# Designing a minibinder against a Lachnospiraceae shikimate kinase

The binder covers a patch of Lachnospiraceae shikimate kinase where a helix bearing glutamates, a histidine and a methionine leads into a short strand, beside the C-terminal helix. Our 67-residue minibinder lays two helices across this surface. All structures and binding effects here are computed, not measured.

Target sequence: MNSLQKQHLILIGFMGTGKSTVARQLSRQLELPFFEMDEMIVQEQGMEISNIFQEKGEAYFRDLETALLKKLLQEEKGILSCGGGIILRDENIQAMKKHGTVILLTAKPETILKRVQHNQSRPVLNGKKNIDDITKLMKEREERYHMTADILISTDGKSLSQICEEIADMITK

Starting binder: MSPQLKFIKNRYEFFAEYFPQILERFLAYAEAGDLEEAEEKRRILVMFYENFRGTLTSALDDYLRSQ

A model of the two together, with the target as the first chain:
């Protein structure tokens, strides 16, 4: 029996691993609603995440993130694409593990660097645009991703279609 | 390979790859007397292990019951 028909699918991972793209495609394939949490926070606040950090602080953003996570997990079964820092709070980890199957997308630091060089909206990367800085940030979060995830999918060298097929092959019969 | 067996394999390979690395870090911090860092590693190890045990147990049971 596929238990995922009764639970949320929760995508986590470092920025640049393609969480939202994968979640959106899975939403189409599985006919489940898709929730991009960072975008929802931006829409609700009327400002980009970098401006939220700058004007109101990281703790304020993390409070919004936790509140949104808990709301979504209580109300609608769907596919969540979480911000890269979702695992920084234990209460987020506990909520995710209680209400869904957690899928970790990984990529090598070189892949992450390429992806994030085009994107200035990630405040935690402000001024950190080289391989050593990315690697350090990834190492700081790595263990928390690992302890949270149910499934680990490496994205390096794979197409969107391949990644989604790997996930679907594990969650459908 | 069935979806359940693919999940079991992913779960096992994931755990086998990363759990020992965190355990080694715990041991290193503990031997160095860095008890704050060792406590953080202990907490992570416990959560990782409990998640692994729960999901693996369910997956094994589900597979065998589906046969």
């Amino acid at each position: 029996m596929n238990s995922l028909q009764k639970q949320h699918l929760i995508l986590i991972g470092f920025m640049g691993t393609g969480k939202s793209t994968v979640a959106r495609q899975l939403s189409r394939q599985l006919e489940l609603p898709f929730f991009e949490m960072d975008e929802m926070i931006v829409q609700e606040q009327g400002m980009e995440i970098s401006n939220i950090f700058q004007e109101k602080g990281e703790a304020y953003f993390r409070d919004l993130e936790t509140a949104l996570l808990k709301k979504l997990l209580q109300e609608e079964k769907g596919i969540l694409s979480c911000g890269g820092g979702i695992i920084l709070r234990d209460e987020n980890i506990q909520a995710m593990k209680k209400h869904g199957t957690v899928i970790l997308l990984t990529a090598k630091p070189e892949t992450i660097l390429k992806r994030v060089q085009h994107n200035q909206s990630r405040p935690v990367l402000n001024g950190k645009k080289n391989i050593d800085d990315i690697t350090k940030l990834m190492k700081e979060r790595e263990e928390r991703y690992h302890m949270t995830a149910d499934i680990l999918i490496s994205t390096d060298g794979k197409s969107l279609s391949q990644i989604c097929e790997e996930i679907a092959d594990m969650i459908t019969k | 390979m069935s979806p359940q067996l693919k999940f079991i394999k992913n779960r096992y390979e994931f755990f086998a790859e990363y759990f020992p690395q965190i355990l080694e870090r715990f041991l290193a911090y503990a031997e160095a007397g860095d008890l704050e860092e060792a406590e953080e590693k202990r907490r992570i190890l416990v959560m990782f292990y409990e998640n692994f045990r729960g999901t693996l147990t369910s997956a094994l049971d589900d597979y065998l019951r589906s046969q």

Each candidate makes substitutions in the baseline, the best binder so far, beginning with the starting design.

1. R25K changes a salt-bridge partner of target E143, and N51D changes a residue that touches target K97 and hydrogen-bonds to D150 and the A149 backbone. In the prediction, the pair seems highly unfavorable to binding, so the baseline stands. No reliable bound structure emerges. Repulsion from target D150 is plausible for the new aspartate, but neither substitution is isolated.

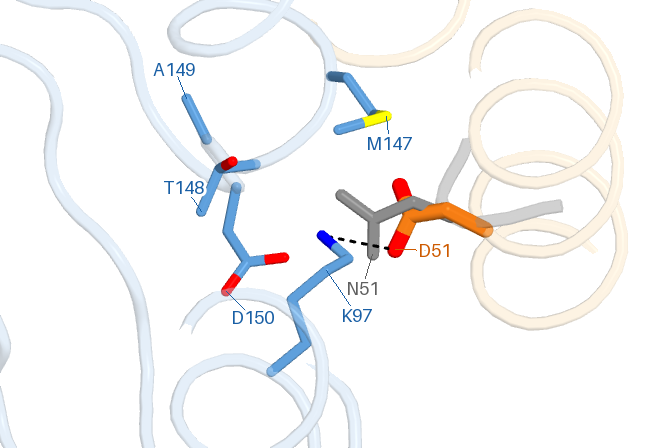
N51D near target K97, A149 and D150, with the old side chain gray, the new one orange and target residues blue. In every panel, a dashed line is a polar contact in that particular model; a bond that most other predictions lack is treated as absent in the text.

2. E40Q replaces a glutamate paired with target R144, while N51H revisits the asparagine beside target K97, A149 and D150. This binder is predicted to engage less tightly than the baseline and is dropped. Binder Q40 finds no lasting partner, and H51 keeps two partners but loses the bond to target A149. Either loss could matter.

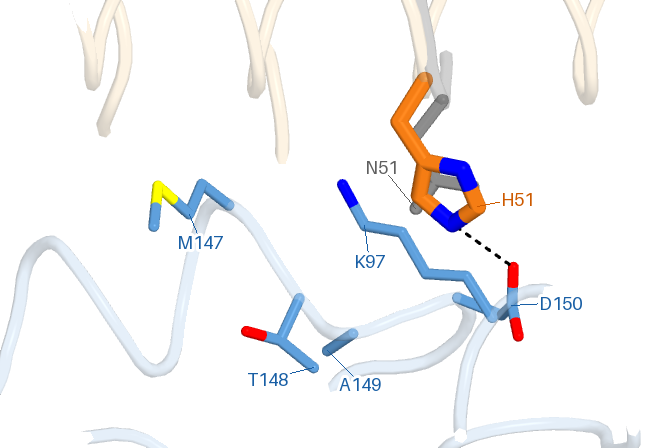
N51H beside target K97, A149 and D150.

3. F14N replaces a first-helix ring lying against target H146, A149 and L152; L56F changes a second-helix residue with no stable target contact. As a result, predicted affinity is gained, and both enter the baseline. Binder N14 still touches target L152 and hydrogen-bonds to the side chain and backbone of H146, while binder F56 stays unengaged. Satisfying those polar groups may explain the gain, though the credit cannot be divided.

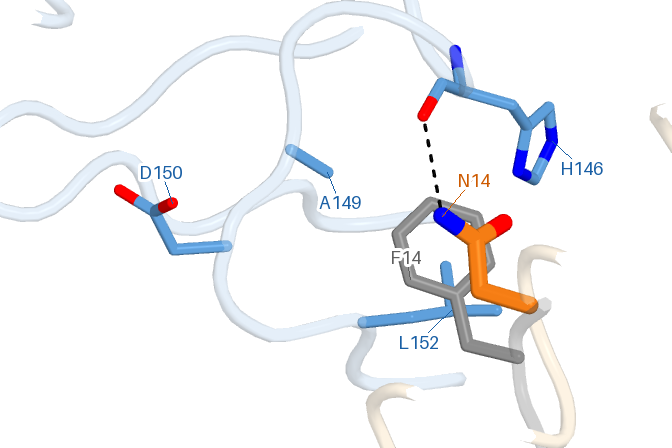
F14N beside target H146, A149 and L152.

4. R11L removes an arginine that touches target D150 and hydrogen-bonds to the A149 backbone, but sits near positively charged K97. The substitution raises predicted affinity and is carried forward. Binder L11 rests against target D150, as binder F7 now does too. Relief from charge repulsion probably outweighs the lost hydrogen bond.

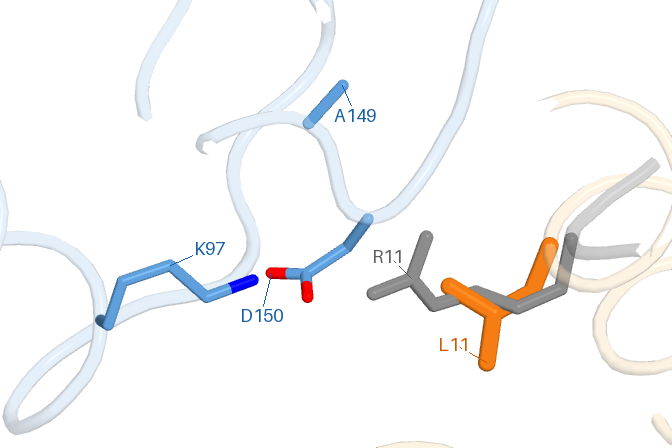
R11L near target K97, A149 and D150.

5. F48Y adds a hydroxyl to the second-helix ring covering target H146 and M147. In the model, it seems unfavorable to binding and is not kept. Tyrosine retains both contacts, but binder N10 stops packing against target L152, and binder N14 loses its hydrogen bonds to target H146. The hydroxyl may unsettle the neighboring fit.

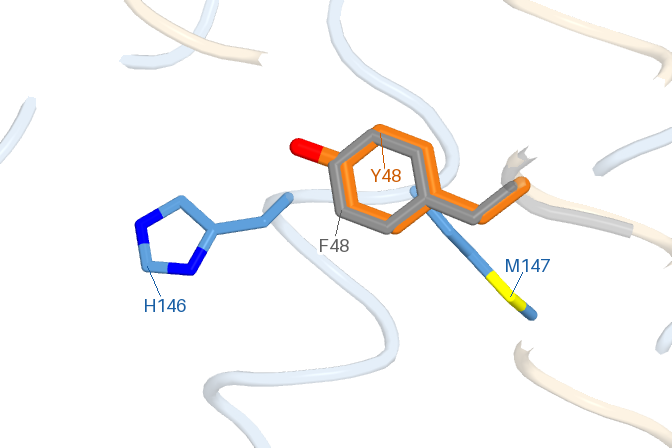
F48Y against target H146 and M147.

6. Y18W enlarges a first-helix aromatic resting on target H146. The binder is expected to engage about as tightly as the baseline, which stays. Tryptophan reaches target E142 and adds a hydrogen bond to H146, while binder I44 leaves target E143. These changes may offset one another.

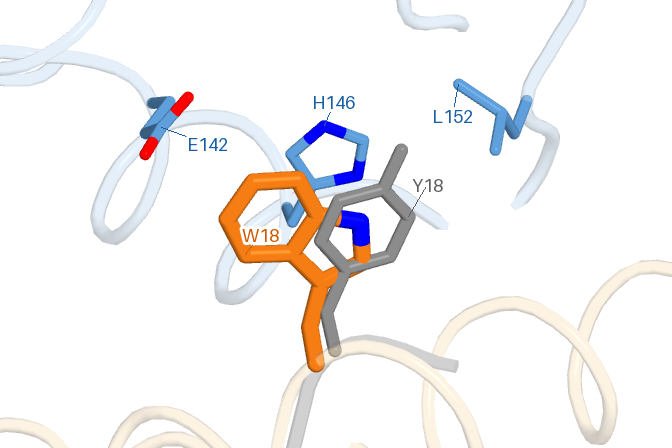
Y18W near target E142, H146 and L152.

7. E17K reverses a first-helix charge that has no regular target partner. Computed affinity is neither appreciably gained nor lost, so the glutamate stays. Lysine finds no partner either, which suggests that this position lies outside the working interface.

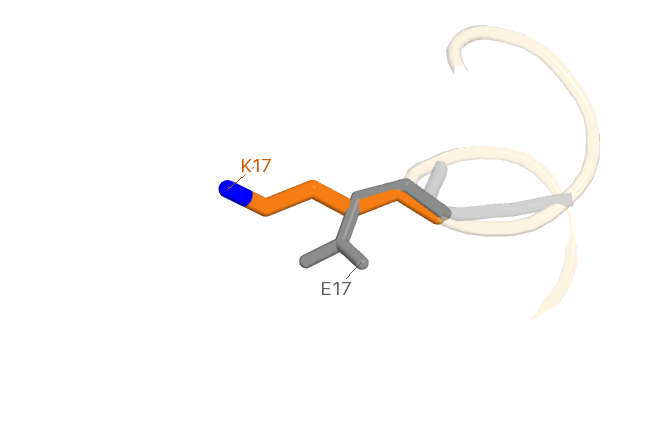
E17K, with no target residue close enough to draw.

8. F7L shrinks a first-helix side chain packed against target D150 and I151. Relative to the baseline, it lowers predicted affinity and is discarded. Leucine loses both partners and touches target L4 instead. Hydrophobicity alone appears insufficient: the ring's reach and shape probably matter.

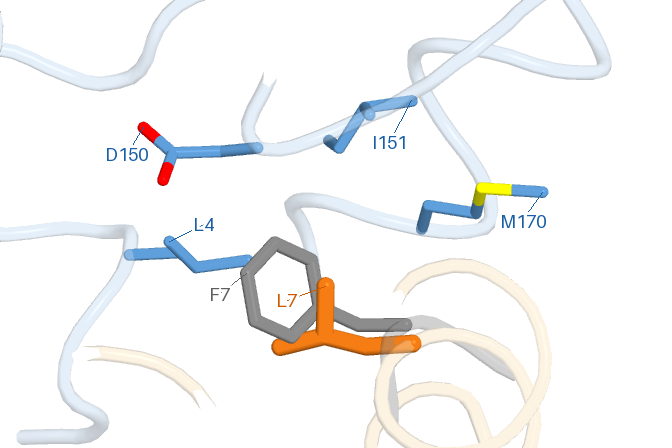
F7L among target L4, D150, I151 and M170.

9. L11F enlarges the residue on target D150, and F48Y again alters the ring over target H146 and M147. The pair seems unfavorable to modelled binding and is rejected. Both keep their contacts, and the tyrosine even hydrogen-bonds to the target H146 backbone, yet binder N10 again loses its packing against target L152. Candidate 5 makes F48Y the likelier cause.

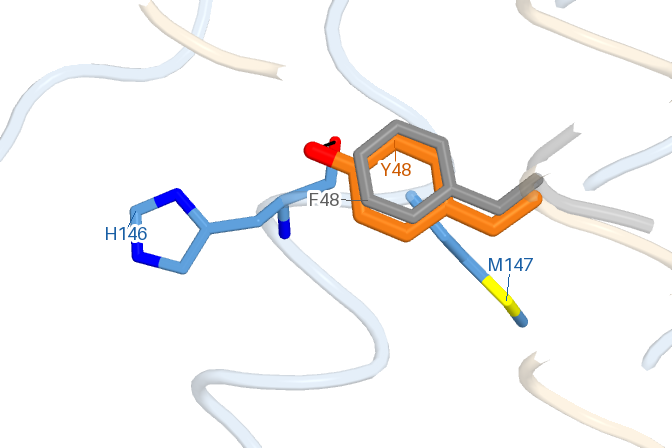
F48Y beside target H146 and M147.

10. L11F now comes alone, replacing the leucine against target D150. This binder is predicted to engage about as tightly as the baseline, so leucine remains. The ring touches the same aspartate, apparently gaining nothing from its bulk. This further implicates F48Y in candidate 9.

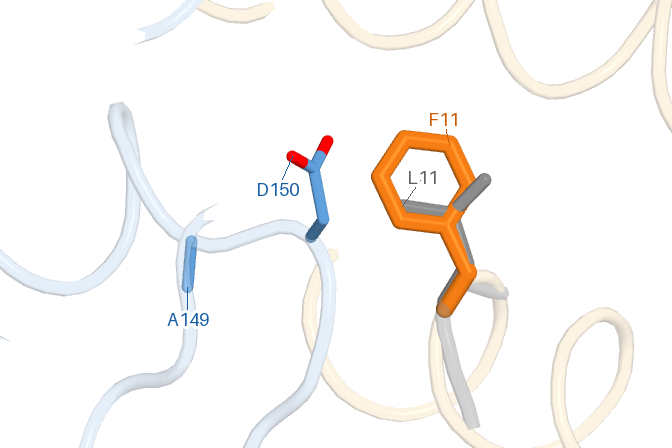
L11F near target A149 and D150.

11. In the second helix, E40R changes a residue grazing target R144, and K41H replaces a lysine that lies along target E143 in a salt bridge. As a result, predicted affinity is lost, and neither is kept. Binder R40 only brushes target E143, while binder H41 hydrogen-bonds to it. Giving up the charge pair is a plausible cost, although the arginine may contribute.

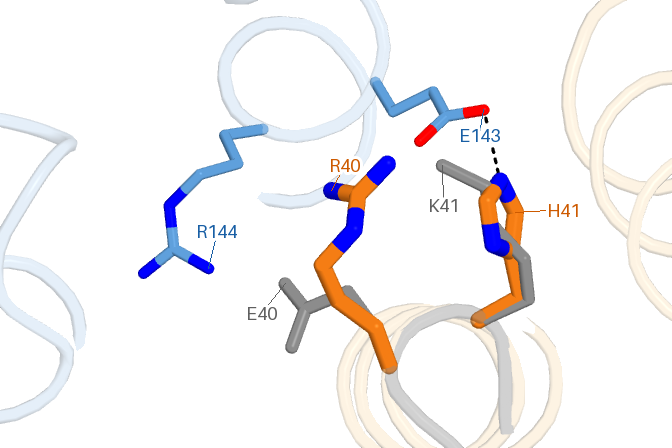
K41H and E40R near target E143 and R144.

12. R43E reverses a charge that pairs with target D90 but also lies near target R144. It keeps predicted affinity roughly at baseline and is not adopted. Glutamate makes no persistent contact, so perhaps losing an attraction and a repulsion together leaves little net change.

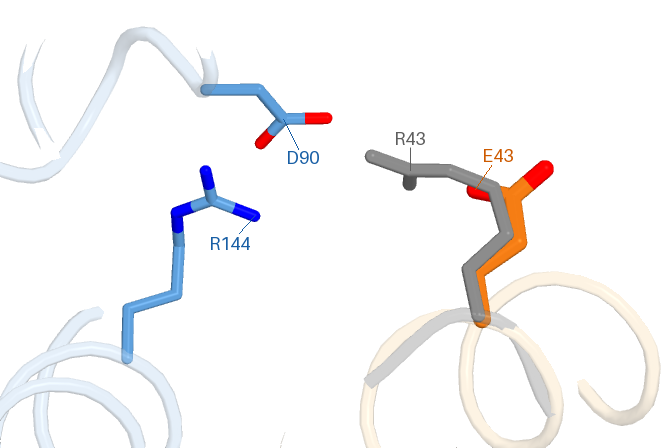
R43E near target D90 and R144.

13. Q4S shortens a residue that just reaches target K173, and F48Y modifies the ring on target H146 and M147. Together they seem unfavorable to predicted binding, and the baseline holds. Serine has no stable contact, and tyrosine keeps its partners. Binder N10 and N14 suffer the same losses as in candidate 5, again pointing toward F48Y.

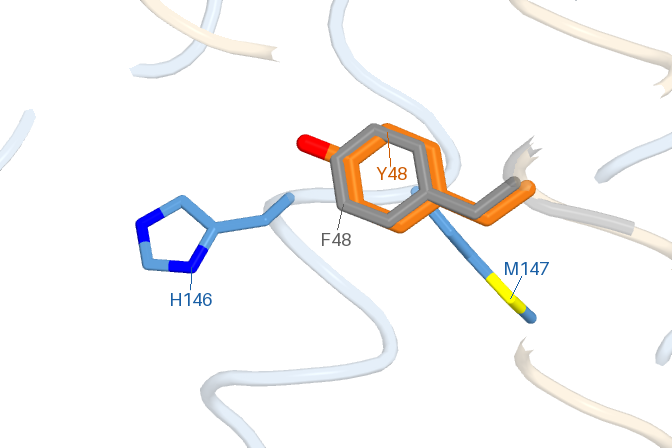
F48Y next to target H146 and M147.

14. I22V trims a residue against target E143, and F48L removes the ring over target H146 and M147. The binder bearing both is predicted to engage far less tightly and is set aside. Valine keeps its contact, but leucine loses target H146, and binder F7 and L11 both leave target D150. An underfilled interface may shift the binder, though either substitution could contribute.

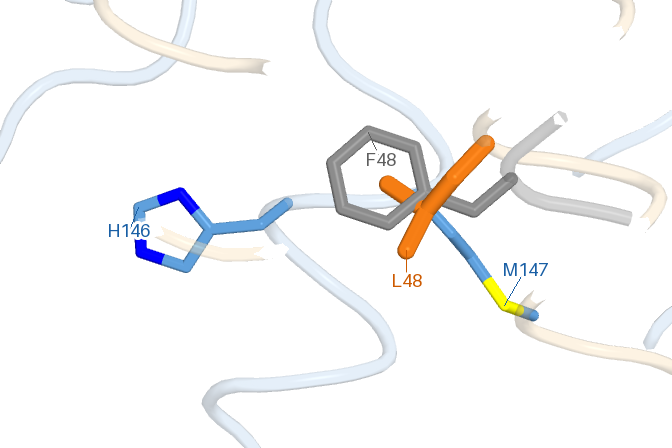
F48L beside target H146 and M147.

15. P3E replaces the proline that rests on target M170 and T172 at the start of the first helix. Computed affinity is lost as a result, so proline stays. Glutamate lies against target D169 instead, and that aspartate loses its salt bridge to binder K6. Lost packing and adjacent negative charges are both likely costs.

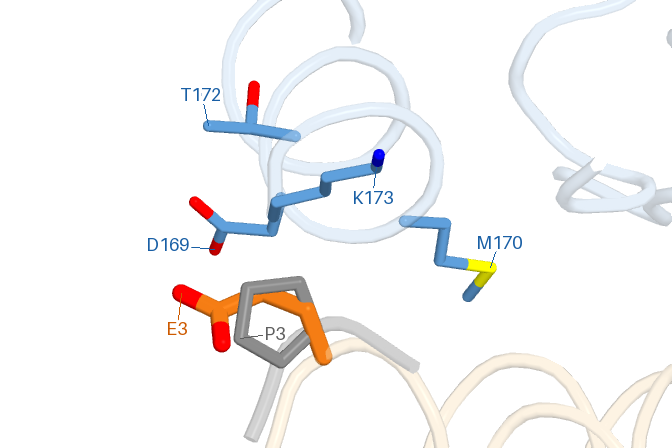
P3E near target D169, M170 and T172.

16. R25K changes an arginine now bridging target E142 and E143, while D62I replaces an aspartate hydrogen-bonded to the target S3 backbone. The pair keeps modelled affinity near baseline and is not carried forward. Lysine retains the E143 salt bridge, and isoleucine has no lasting contact. The lost interactions appear dispensable, which casts suspicion on N51D in candidate 1, although that baseline differs.

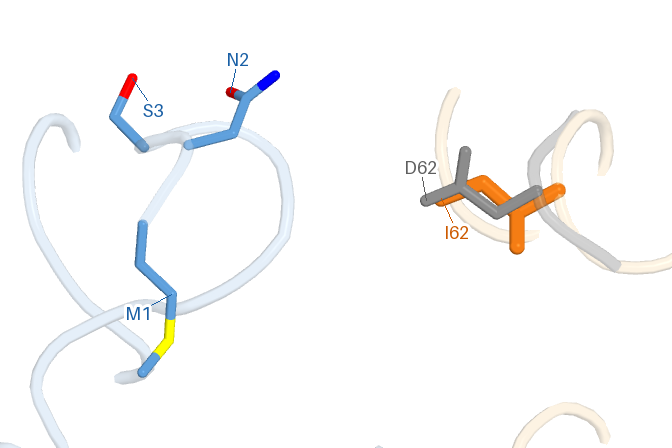
D62I near target M1, N2 and S3.

17. I22H puts a polar ring in place of the isoleucine against target E143. In the prediction, it seems unfavorable to binding, and isoleucine stays. Histidine adds contacts with target E142 and H146, hydrogen-bonding to the latter. However, binder N14 loses its bonds to that histidine, and binder N10 its packing against target L152. The new interactions may displace more useful ones.

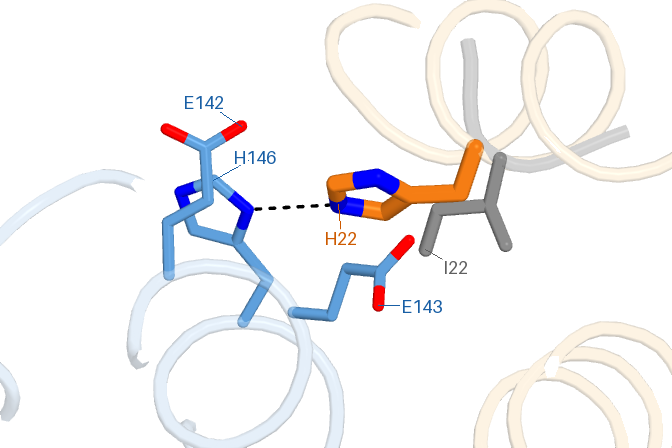
I22H among target E142, E143 and H146.

18. F7Y adds a hydroxyl to the ring on target D150 and I151, and I22Y enlarges the residue on target E143. This binder is predicted to engage far less tightly than the baseline and is rejected. Both tyrosines keep the old partners, and binder Y22 also hydrogen-bonds to target H146. Binder N10 and N14 lose their bonds to the target backbone. As in candidate 17, a ring at position 22 may crowd the site, but F7Y could share responsibility.

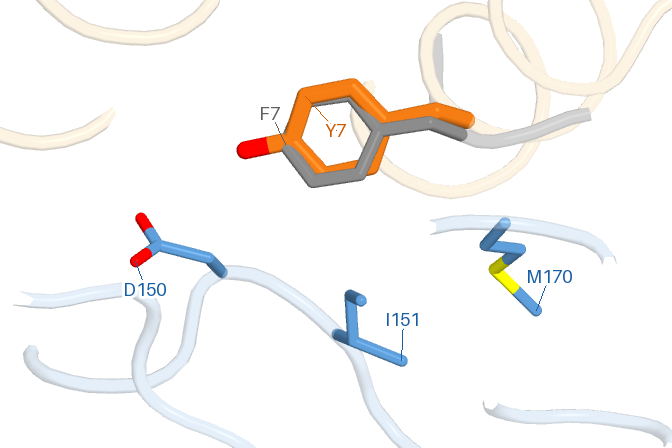
F7Y beside target D150, I151 and M170.

The best design is candidate 4, carrying R11L, F14N and L56F. It is predicted to bind far better than the starting binder, with a confidently modelled interface.

Final binder: MSPQLKFIKNLYENFAEYFPQILERFLAYAEAGDLEEAEEKRRILVMFYENFRGTFTSALDDYLRSQ

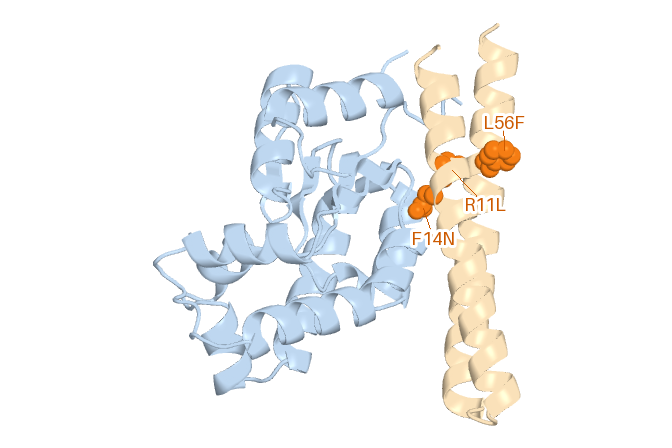
The final complex, with the target pale blue, the binder pale orange and the side chains changed by R11L, F14N and L56F as orange spheres.

The predictions favor a binder fitted closely around target H146, M147 and the strand at I151 and L152. That means phenylalanines at binder positions 7 and 48, and asparagines at 10 and 14 to hydrogen-bond with the target backbone, though N14 is only tested alongside F56. Near target K97, binder position 11 prefers an uncharged hydrophobic residue, leucine or phenylalanine, to arginine. Around this center, the models favor keeping binder P3 and I22 and, on evidence from paired substitutions, N51 and the K41 salt bridge to target E143.

They argue against tyrosine at binder position 48, leucine at 7 and probably 48, rings at 22, and glutamate at 3. Positions 17, 18, 25, 43 and 62 tolerate the substitutions tried. Extra contacts with target H146 do not reliably improve predicted binding, so favor side chains that preserve the existing packing and backbone hydrogen bonds.